Mutations in a minibinder designed against an SGNH hydrolase-type esterase

The surface covered by the binder combined a helical patch, rich in glycine and nonpolar side chains, with neighbouring loops bearing serines, prolines and aliphatic residues. Several acidic groups also lay within it. It belonged to an SGNH hydrolase-type esterase domain-containing protein from Pseudomonadota, and the binder was a 63-residue minibinder. All structures and effects described here were predicted by computation, and none rests on a measurement.

Target sequence: MAHIVLLGDSIFDNAPYVPAGTEVQARLQSLSGRPHRVSLLARDGSVLADMAAQVARLRELPEPADWLVASCGGNDVLGLVGAMHSPVSTVLEAAELLAAWQAGFRCAYRDMLDLLLAQGSPVAVATIYDAVPGLSPGLRTALAPFNDVILREAVLRRVPVIDLRVVCADAGDYASSSPIEPSAQGGQKIAAAIGELVHAQSPEAAHTLVYGSAAP

Starting binder sequence: MIPFPYRPKRYTVKDPSGKYLITIFETPSPDPDPNIRQLFMFITDLETGEVKFGEGKVYVEEE

This is the structural model for those sequences.
């Protein structure tokens, strides 16, 4: 029986936005074929800087983690939506602003990822999904530099990735009560992807594996 | 230059008819006046599930 610990933000802590029993934690606990213990340390609204406090709470759990699965960074980027209204004269100036914000995100993401890896348990990370209903193409595109950080840092450390951009590609994957959160449908897809990763991932993998859907 | 990271403030408002749910985020804006804030919001039609995205600036008065 694997003990899976979920860290990060409302992508994993989505119970307030969905019917009881359909949140990511419940879906993951109820996956057929293998019983899992699931501990939820993720907190709605968390930013990368909050992760140290979540990691510190690992010692409070009754059993050690077999997997640390983190979804964080989306709230950091969401906080930049206002800054996207900065006036620029050229496309290059806009790209330079994104580069500066990306550099800050990279530092914070590295700190979180290195802290997770220091705990000694296997680590998986999730990308920031971008099929949020109502979001403009420009805002969706602006997420790409931050997801590039996540993918690059994961590759450098051979950390497996759940690519939520692929997992949660449909509008129905987002909660009508809060469209930046997974719906019951999205939560099922996320739980299935986590379950597939935990089942399939070899501790001896020489390369980062990217999980985009549940195996048939 | 707007420093990173930001932590947006969130508000959730249901209209009196119960037909719409509005999830509102407030962040700093590029305006040099720190009392001018950027809002963005998701407006969900609870009957249809349709979501619209809205944006605007507000002036926040301190009392």
């Amino acid at each position: 029986m694997a003990h899976i610990v979920l860290l990060g933000d409302s992508i994993f802590d989505n119970a307030p936005y969905v019917p009881a029993g359909t949140e990511v934690q419940a879906r993951l606990q109820s996956l057929s074929g293998r019983p899992h213990r699931v501990s939820l340390l993720a907190r709605d609204g968390s930013v990368l800087a909050d992760m140290a406090a979540q990691v510190a709470r690992l010692r409070e759990l009754p059993e050690p983690a077999d997997w640390l699965v983190a979804s964080c960074g989306g709230n950091d980027v969401l906080g930049l939506v206002g800054a996207m209204h900065s006036p620029v004269s050229t496309v290059l100036e806009a790209a330079e602003l994104l580069a500066a914000w990306q550099a800050g995100f990279r530092c914070a993401y590295r700190d979180m990822l290195d802290l997770l890896l220091a705990q000694g348990s296997p680590v998986a990370v999730a990308t920031i999904y971008d099929a949020v209903p109502g979001l403009s193409p420009g805002l969706r595109t602006a997420l790409a530099p931050f997801n590039d950080v996540i993918l690059r840092e994961a590759v450098l450390r051979r950390v497996p990735v759940i690519d939520l951009r692929v997992v949660c590609a449909d509008a129905g994957d987002y909660a009508s009560s809060s469209p930046i959160e997974p719906s019951a449908q999205g939560g099922q897809k996320i739980a299935a992807a986590i379950g597939e990763l935990v089942h399939a991932q070899s501790p001896e993998a020489a390369h980062t594996l990217v999980y985009g859907s549940a195996a048939p | 230059m707007i420093p990173f990271p930001y932590r947006p403030k969130r508000y959730t408002v249901k209209d009196p008819s119960g037909k719409y749910l509005i999830t509102i985020f407030e962040t700093p804006s590029p305006d040099p006046d720190p009392n001018i804030r950027q809002l963005f919001m998701f407006i969900t039609d609870l009957e249809t599930g349709e979501v619209k995205f809205g944006e605007g600036k507000v002036y926040v008065e301190e009392e």

The starting design met the target through its N-terminal loop, four strands and a connecting loop. Each mutant was made from the best design so far and compared with it.

The first mutant combined Arg7→Tyr and Phe42→Leu. Binder Arg7, in the N-terminal loop, had rested against target Val47 and formed a salt bridge with target Asp50, while Phe42, in strand 3, had contacted target Val132, Leu135, Pro179 and Ile180. Given these mutations, binding was expected to diminish. The mutant could not be placed reliably on the target, and the starting design was retained. Losing the charge pair or shrinking the nonpolar side chain could each have contributed.

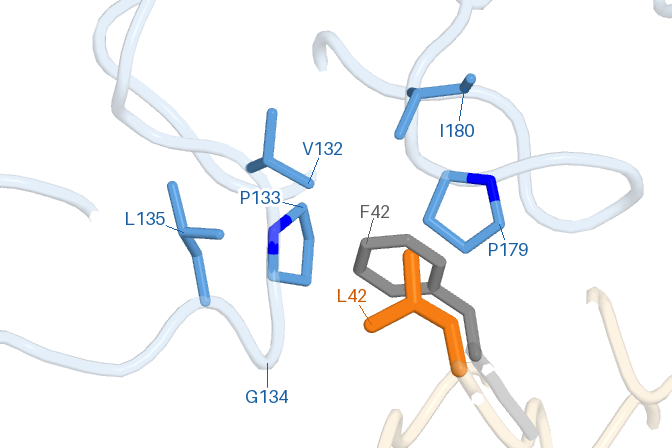
Phe42→Leu, with the old side chain in gray, the new one in orange, and target residues including Val132, Leu135, Pro179 and Ile180 in blue. In every panel, a dashed line is a polar contact in that particular model; the text counts only contacts that most of the models share.

Lys57→Thr altered a strand 4 residue that had made no persistent contact with the target. Predicted binding stayed put, and the mutation was not kept. Threonine did not engage the target either, which suggested that the charge at this position mattered little to the interface.

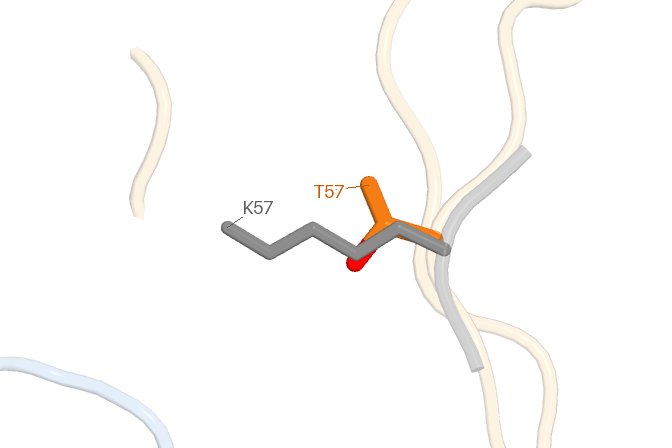
Lys57→Thr, with no target residue near enough to be drawn.

Thr23→Asn changed a strand 2 residue that had only grazed target Ser177, Ser178 and Pro179. The prediction called for stronger binding, and this became the best design so far. Asn23 formed a hydrogen bond to the backbone of target Ser177 and lay against target Ser178. Its amide extends farther than the threonine hydroxyl, which probably let it reach the backbone of this loop.

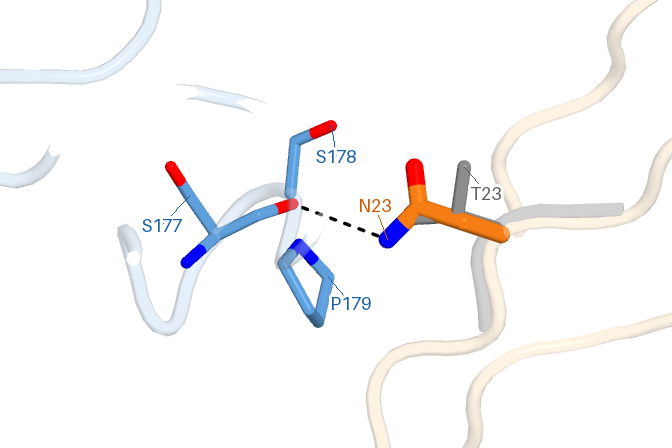
Thr23→Asn beside target Ser177, Ser178 and Pro179.

Ile2→Asp was paired with Asn23→Gln. Binder Ile2 had no lasting target contact in this design, whereas Asn23 bonded to the backbone of target Ser177. The mutant was classified as reducing predicted affinity and was dropped. Asp2 remained unengaged, and Gln23 bonded to target Ser178 instead. Binder Arg10 lost its own bond to that serine and its packing against target Tyr17, while gaining a salt bridge with target Asp44. The longer amide may have disturbed this polar network, although a cost from Asp2 could not be excluded.

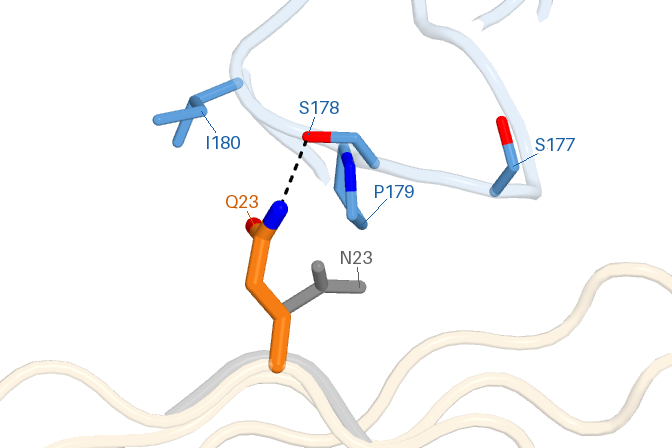
Asn23→Gln beside target Ser177, Ser178, Pro179 and Ile180.

Pro8→Thr replaced a loop proline that had lain against target Leu78 and Gly79. With this mutation, binding was expected to remain essentially unaltered, and proline was retained. Thr8 contacted only the leucine, so neither the rigid ring nor its contact with the glycine appeared essential.

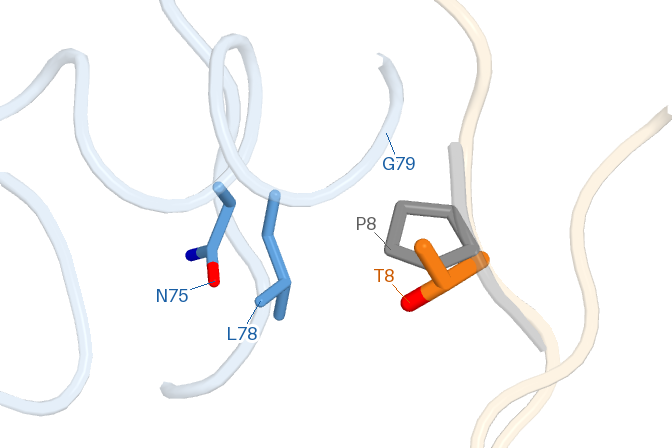
Pro8→Thr near target Asn75, Leu78 and Gly79.

Another mutant carried Leu21→Thr and Phe42→Tyr. Leu21, in strand 2, had touched target Ser177, and Phe42 had sat against target Val132, Pro179 and Ile180. Computed binding went down, and neither mutation was kept. Thr21 scarcely reached the serine. Tyr42 preserved the ring's contacts, but binder Val51 lost contact with target Pro133. The shorter threonine, or a hydroxyl introduced into a nonpolar patch, could have been responsible.

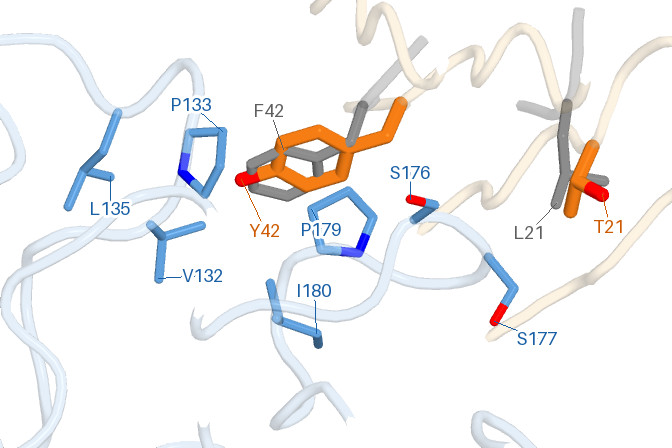
Phe42→Tyr and Leu21→Thr with target residues including Val132, Pro133, Ser177, Pro179 and Ile180.

Arg10→Ile changed a strand 1 residue that had hydrogen-bonded to target Tyr17 and Ser178, leaned on the tyrosine and formed a salt bridge with target Glu181. Here the prediction was for weaker binding, so arginine stayed. Ile10 had no persistent partner, and binder Thr44 also lost its hydrogen bond and packing with target Ser176. A short hydrocarbon presumably could not replace the reach, charge and hydrogen-bond donors of arginine at this polar site.

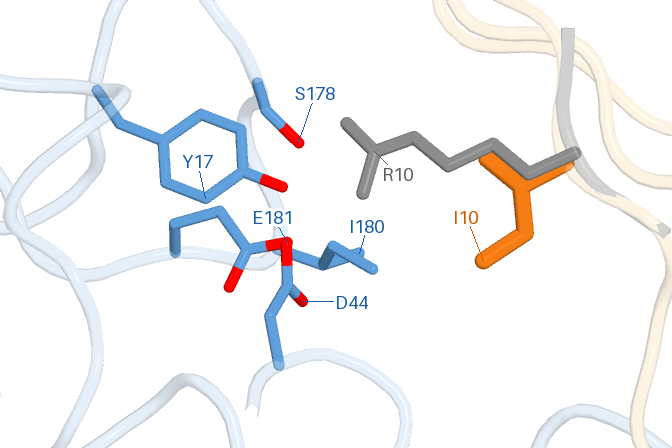
Arg10→Ile among target Tyr17, Asp44, Ser178, Ile180 and Glu181.

Phe53→Ile replaced a strand 4 ring that had covered target Gly134 and Leu139. The mutant was classed as roughly neutral for predicted affinity and was not adopted. Ile53 kept only the glycine contact, while binder Phe40 picked up target Leu139, perhaps compensating for the smaller side chain.

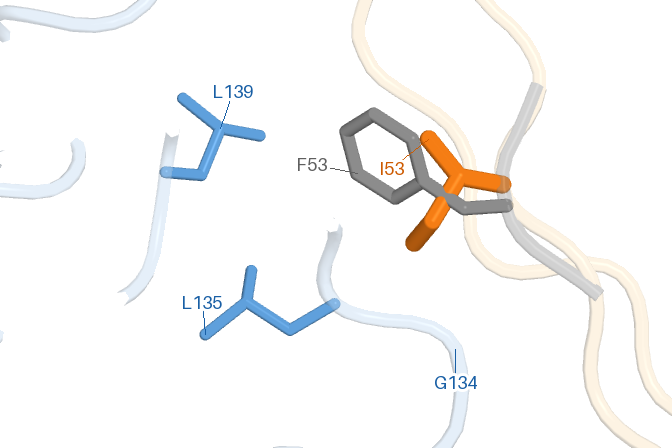
Phe53→Ile beside target Gly134, Leu135 and Leu139.

Tyr11→Phe and Gln38→His were introduced together. Tyr11, in strand 1, had no regular target partner, and Gln38, in strand 3, had contacted target Gly82 and His85. Given this pair, binding was expected to improve, and both mutations were carried forward. Phe11 remained unengaged, while His38 kept the earlier contacts and added target Val81. The flat imidazole ring may have fitted the helix more closely, but its effect was not separated from that of Phe11.

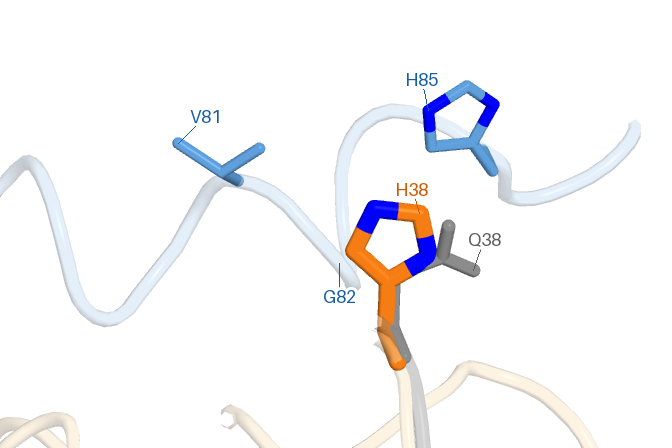
Gln38→His beside target Val81, Gly82 and His85.

Pro30→Ala lay in the loop between strands 2 and 3, where proline had touched target His85 and Ser86. Modelled binding held about level, and the mutation was set aside. Alanine made the same contacts, suggesting that a small side chain sufficed there.

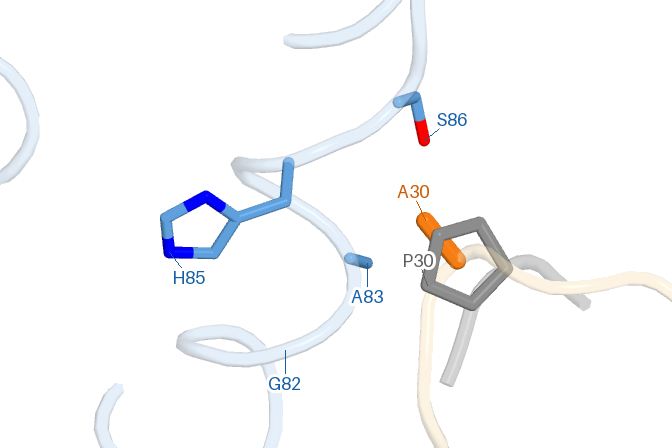
Pro30→Ala near target Gly82, Ala83, His85 and Ser86.

Phe40→Gln was combined with Phe53→Gly. Phe40, in strand 3, had rested on target Leu78 and Val81, and Phe53 on target Gly134 and Leu139. The prediction came out flat, and both phenylalanines were retained. Gln40 contacted only the valine, and Gly53 merely brushed target Gly134. However, binder Phe25 gained contact with target Leu78, and binder Phe42 with target Gly134. These neighbouring rings may have made up for the two that were removed.

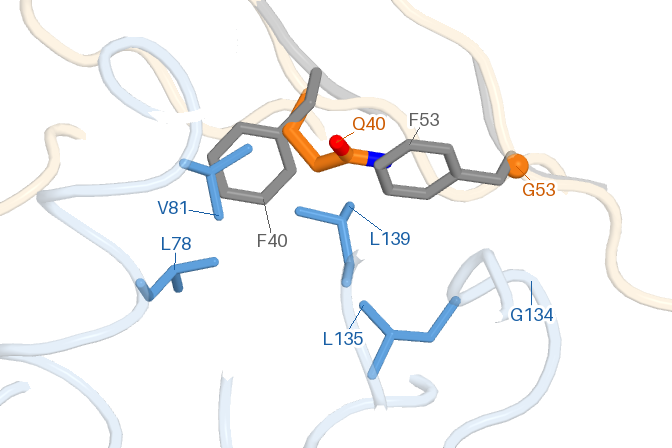
Phe40→Gln and Phe53→Gly with target Leu78, Val81, Gly134, Leu135 and Leu139.

The same two rings, starting from the same contacts, were then changed by Phe40→Val and Phe53→Arg. This mutant was classified as greatly reducing predicted affinity and was discarded. No reliable bound arrangement emerged, so the new contacts were unknown. Since removing both rings had been tolerated, the incoming residues were the likelier cause. Arginine may have brought charge into a nonpolar patch, or the short, branched valine may have fitted poorly.

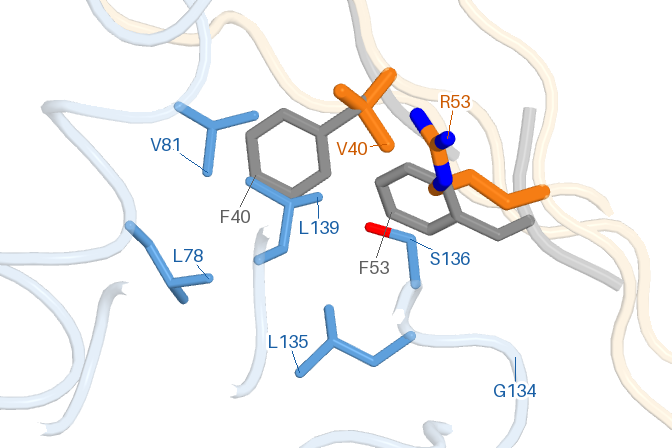
Phe53→Arg and Phe40→Val, overlaid on the earlier design's pose, with target residues including Leu78, Val81, Gly134 and Leu139.

Thr12→Asp was tested with Leu21→Gln. Thr12, in strand 1, had made no sustained target contact, and Leu21 had lain against target Ser177. With these mutations, improved binding was expected, and the mutant became the best design so far. Asp12 grazed target Tyr17, and Gln21 kept the serine contact. Binder Leu46 gained contact with target Ser176, while binder Thr44 lost its hydrogen bond to that residue's backbone. A long polar side chain may have suited the serine-rich loop, but the contacts did not clearly explain the gain or assign it to either mutation.

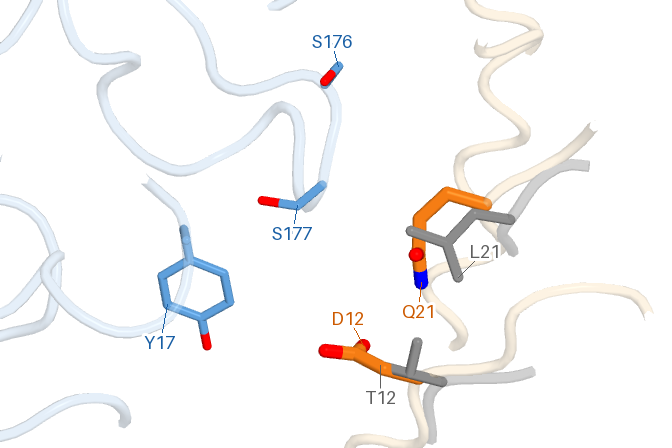
Leu21→Gln and Thr12→Asp with target Tyr17, Ser176 and Ser177.

Phe42→Val, made alone, replaced the ring lying against target Val132, Leu135, Pro179 and Ile180. Predicted binding fell, and phenylalanine stayed. Val42 reached only the proline. Contact with target Leu139 passed from binder Phe53 to Phe40, and binder Phe25 gained target Leu78. Valine was probably too small to span the two target loops that the ring had bridged.

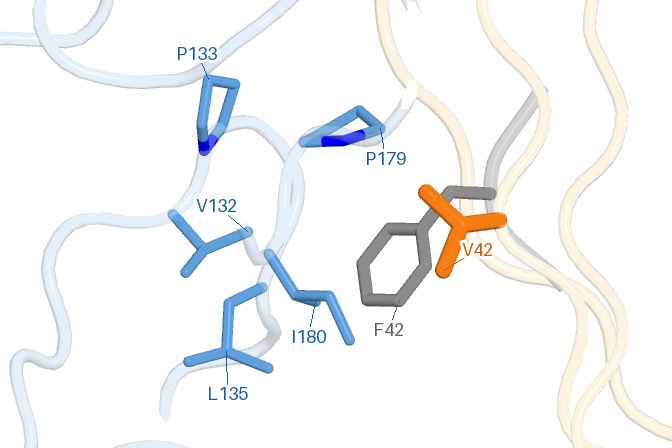
Phe42→Val among target Val132, Pro133, Leu135, Pro179 and Ile180.

Gly54→Glu added a side chain at a strand 4 position with no consistent target contact. The computed call was for about the same binding, and glycine was kept. Glutamate found no partner on the target either, which probably explained why the added charge had little effect.

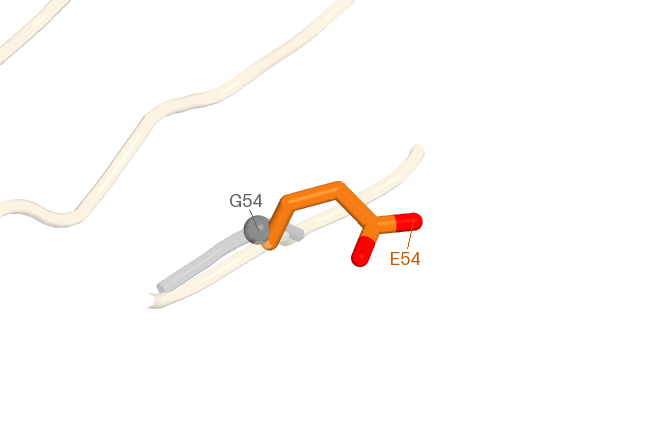
Gly54→Glu, with no target residue close enough to appear.

Phe40→Leu exchanged the ring on target Leu78 and Val81 for an aliphatic side chain. The mutant was classed as enhancing predicted affinity and was carried forward. Leu40 kept both contacts. Elsewhere, binder Phe4 gained target Trp101 and Phe146, and binder Met1 gained target Cys107, while binder Ile2 lost target Ala83 and binder His38 lost target Val81. The smaller leucine may have let the binder settle so that its N-terminal loop fitted more closely against the helices.

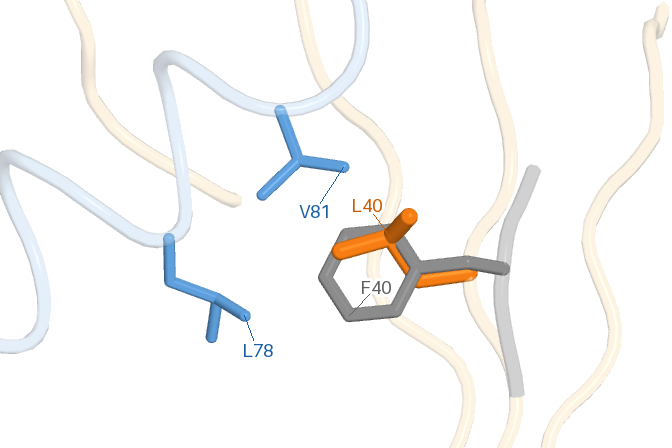
Phe40→Leu beside target Leu78 and Val81.

Phe4→Met changed the N-terminal loop residue that had nestled among target Asp76, Leu80, Trp101, Gly104, Phe105 and Phe146. Given this mutation, diminished binding was expected, and it was not adopted. Met4 only skimmed the aspartate. Binder Tyr6 also lost target Gly79, Leu80 and Trp101, although binder His38 regained target Val81. The rigid ring had probably anchored the loop in this aromatic pocket in a way that flexible methionine could not.

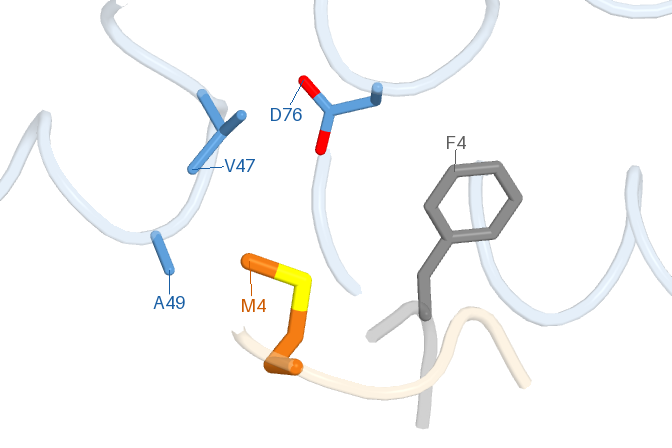
Phe4→Met, with the old binder overlaid on the new pose, near target Val47, Ala49 and Asp76.

The best design overall was the one produced by Phe40→Leu, which also carried Tyr11→Phe, Thr12→Asp, Leu21→Gln, Thr23→Asn and Gln38→His. It was predicted to bind far better than the starting design, and its interface was modelled with confidence.

Final binder sequence: MIPFPYRPKRFDVKDPSGKYQINIFETPSPDPDPNIRHLLMFITDLETGEVKFGEGKVYVEEE

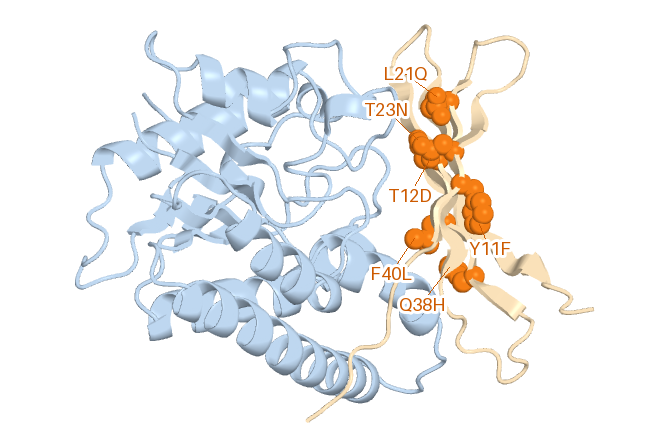
The whole final complex, with the target in pale blue, the binder in pale orange and side chains that differ from the start as orange spheres.

Taken together, the predictions favored a binder with two aromatic anchors: Phe4 in the helical pocket around target Trp101 and Phe105, and Phe42 between the loops bearing target Val132 and Ile180. On the polar side they favored Arg10, reaching target Tyr17, Ser178 and Glu181, and Asn23, bonding to the backbone of target Ser177. Against target Leu78 and Val81, leucine was preferred to phenylalanine at binder position 40. His38 with Phe11, and Gln21 with Asp12, were favored only as pairs, and the salt bridge from binder Arg7 to target Asp50 was never tested alone.

The predictions disfavored methionine at binder position 4, isoleucine at 10 and valine at 42. Paired mutants argued more tentatively against leucine or tyrosine at 42, a longer amide at 23, and valine at 40 together with arginine at 53. Binder positions 8, 30, 54 and 57 tolerated the substitutions tried, as position 53 did smaller uncharged residues, but without predicted benefit.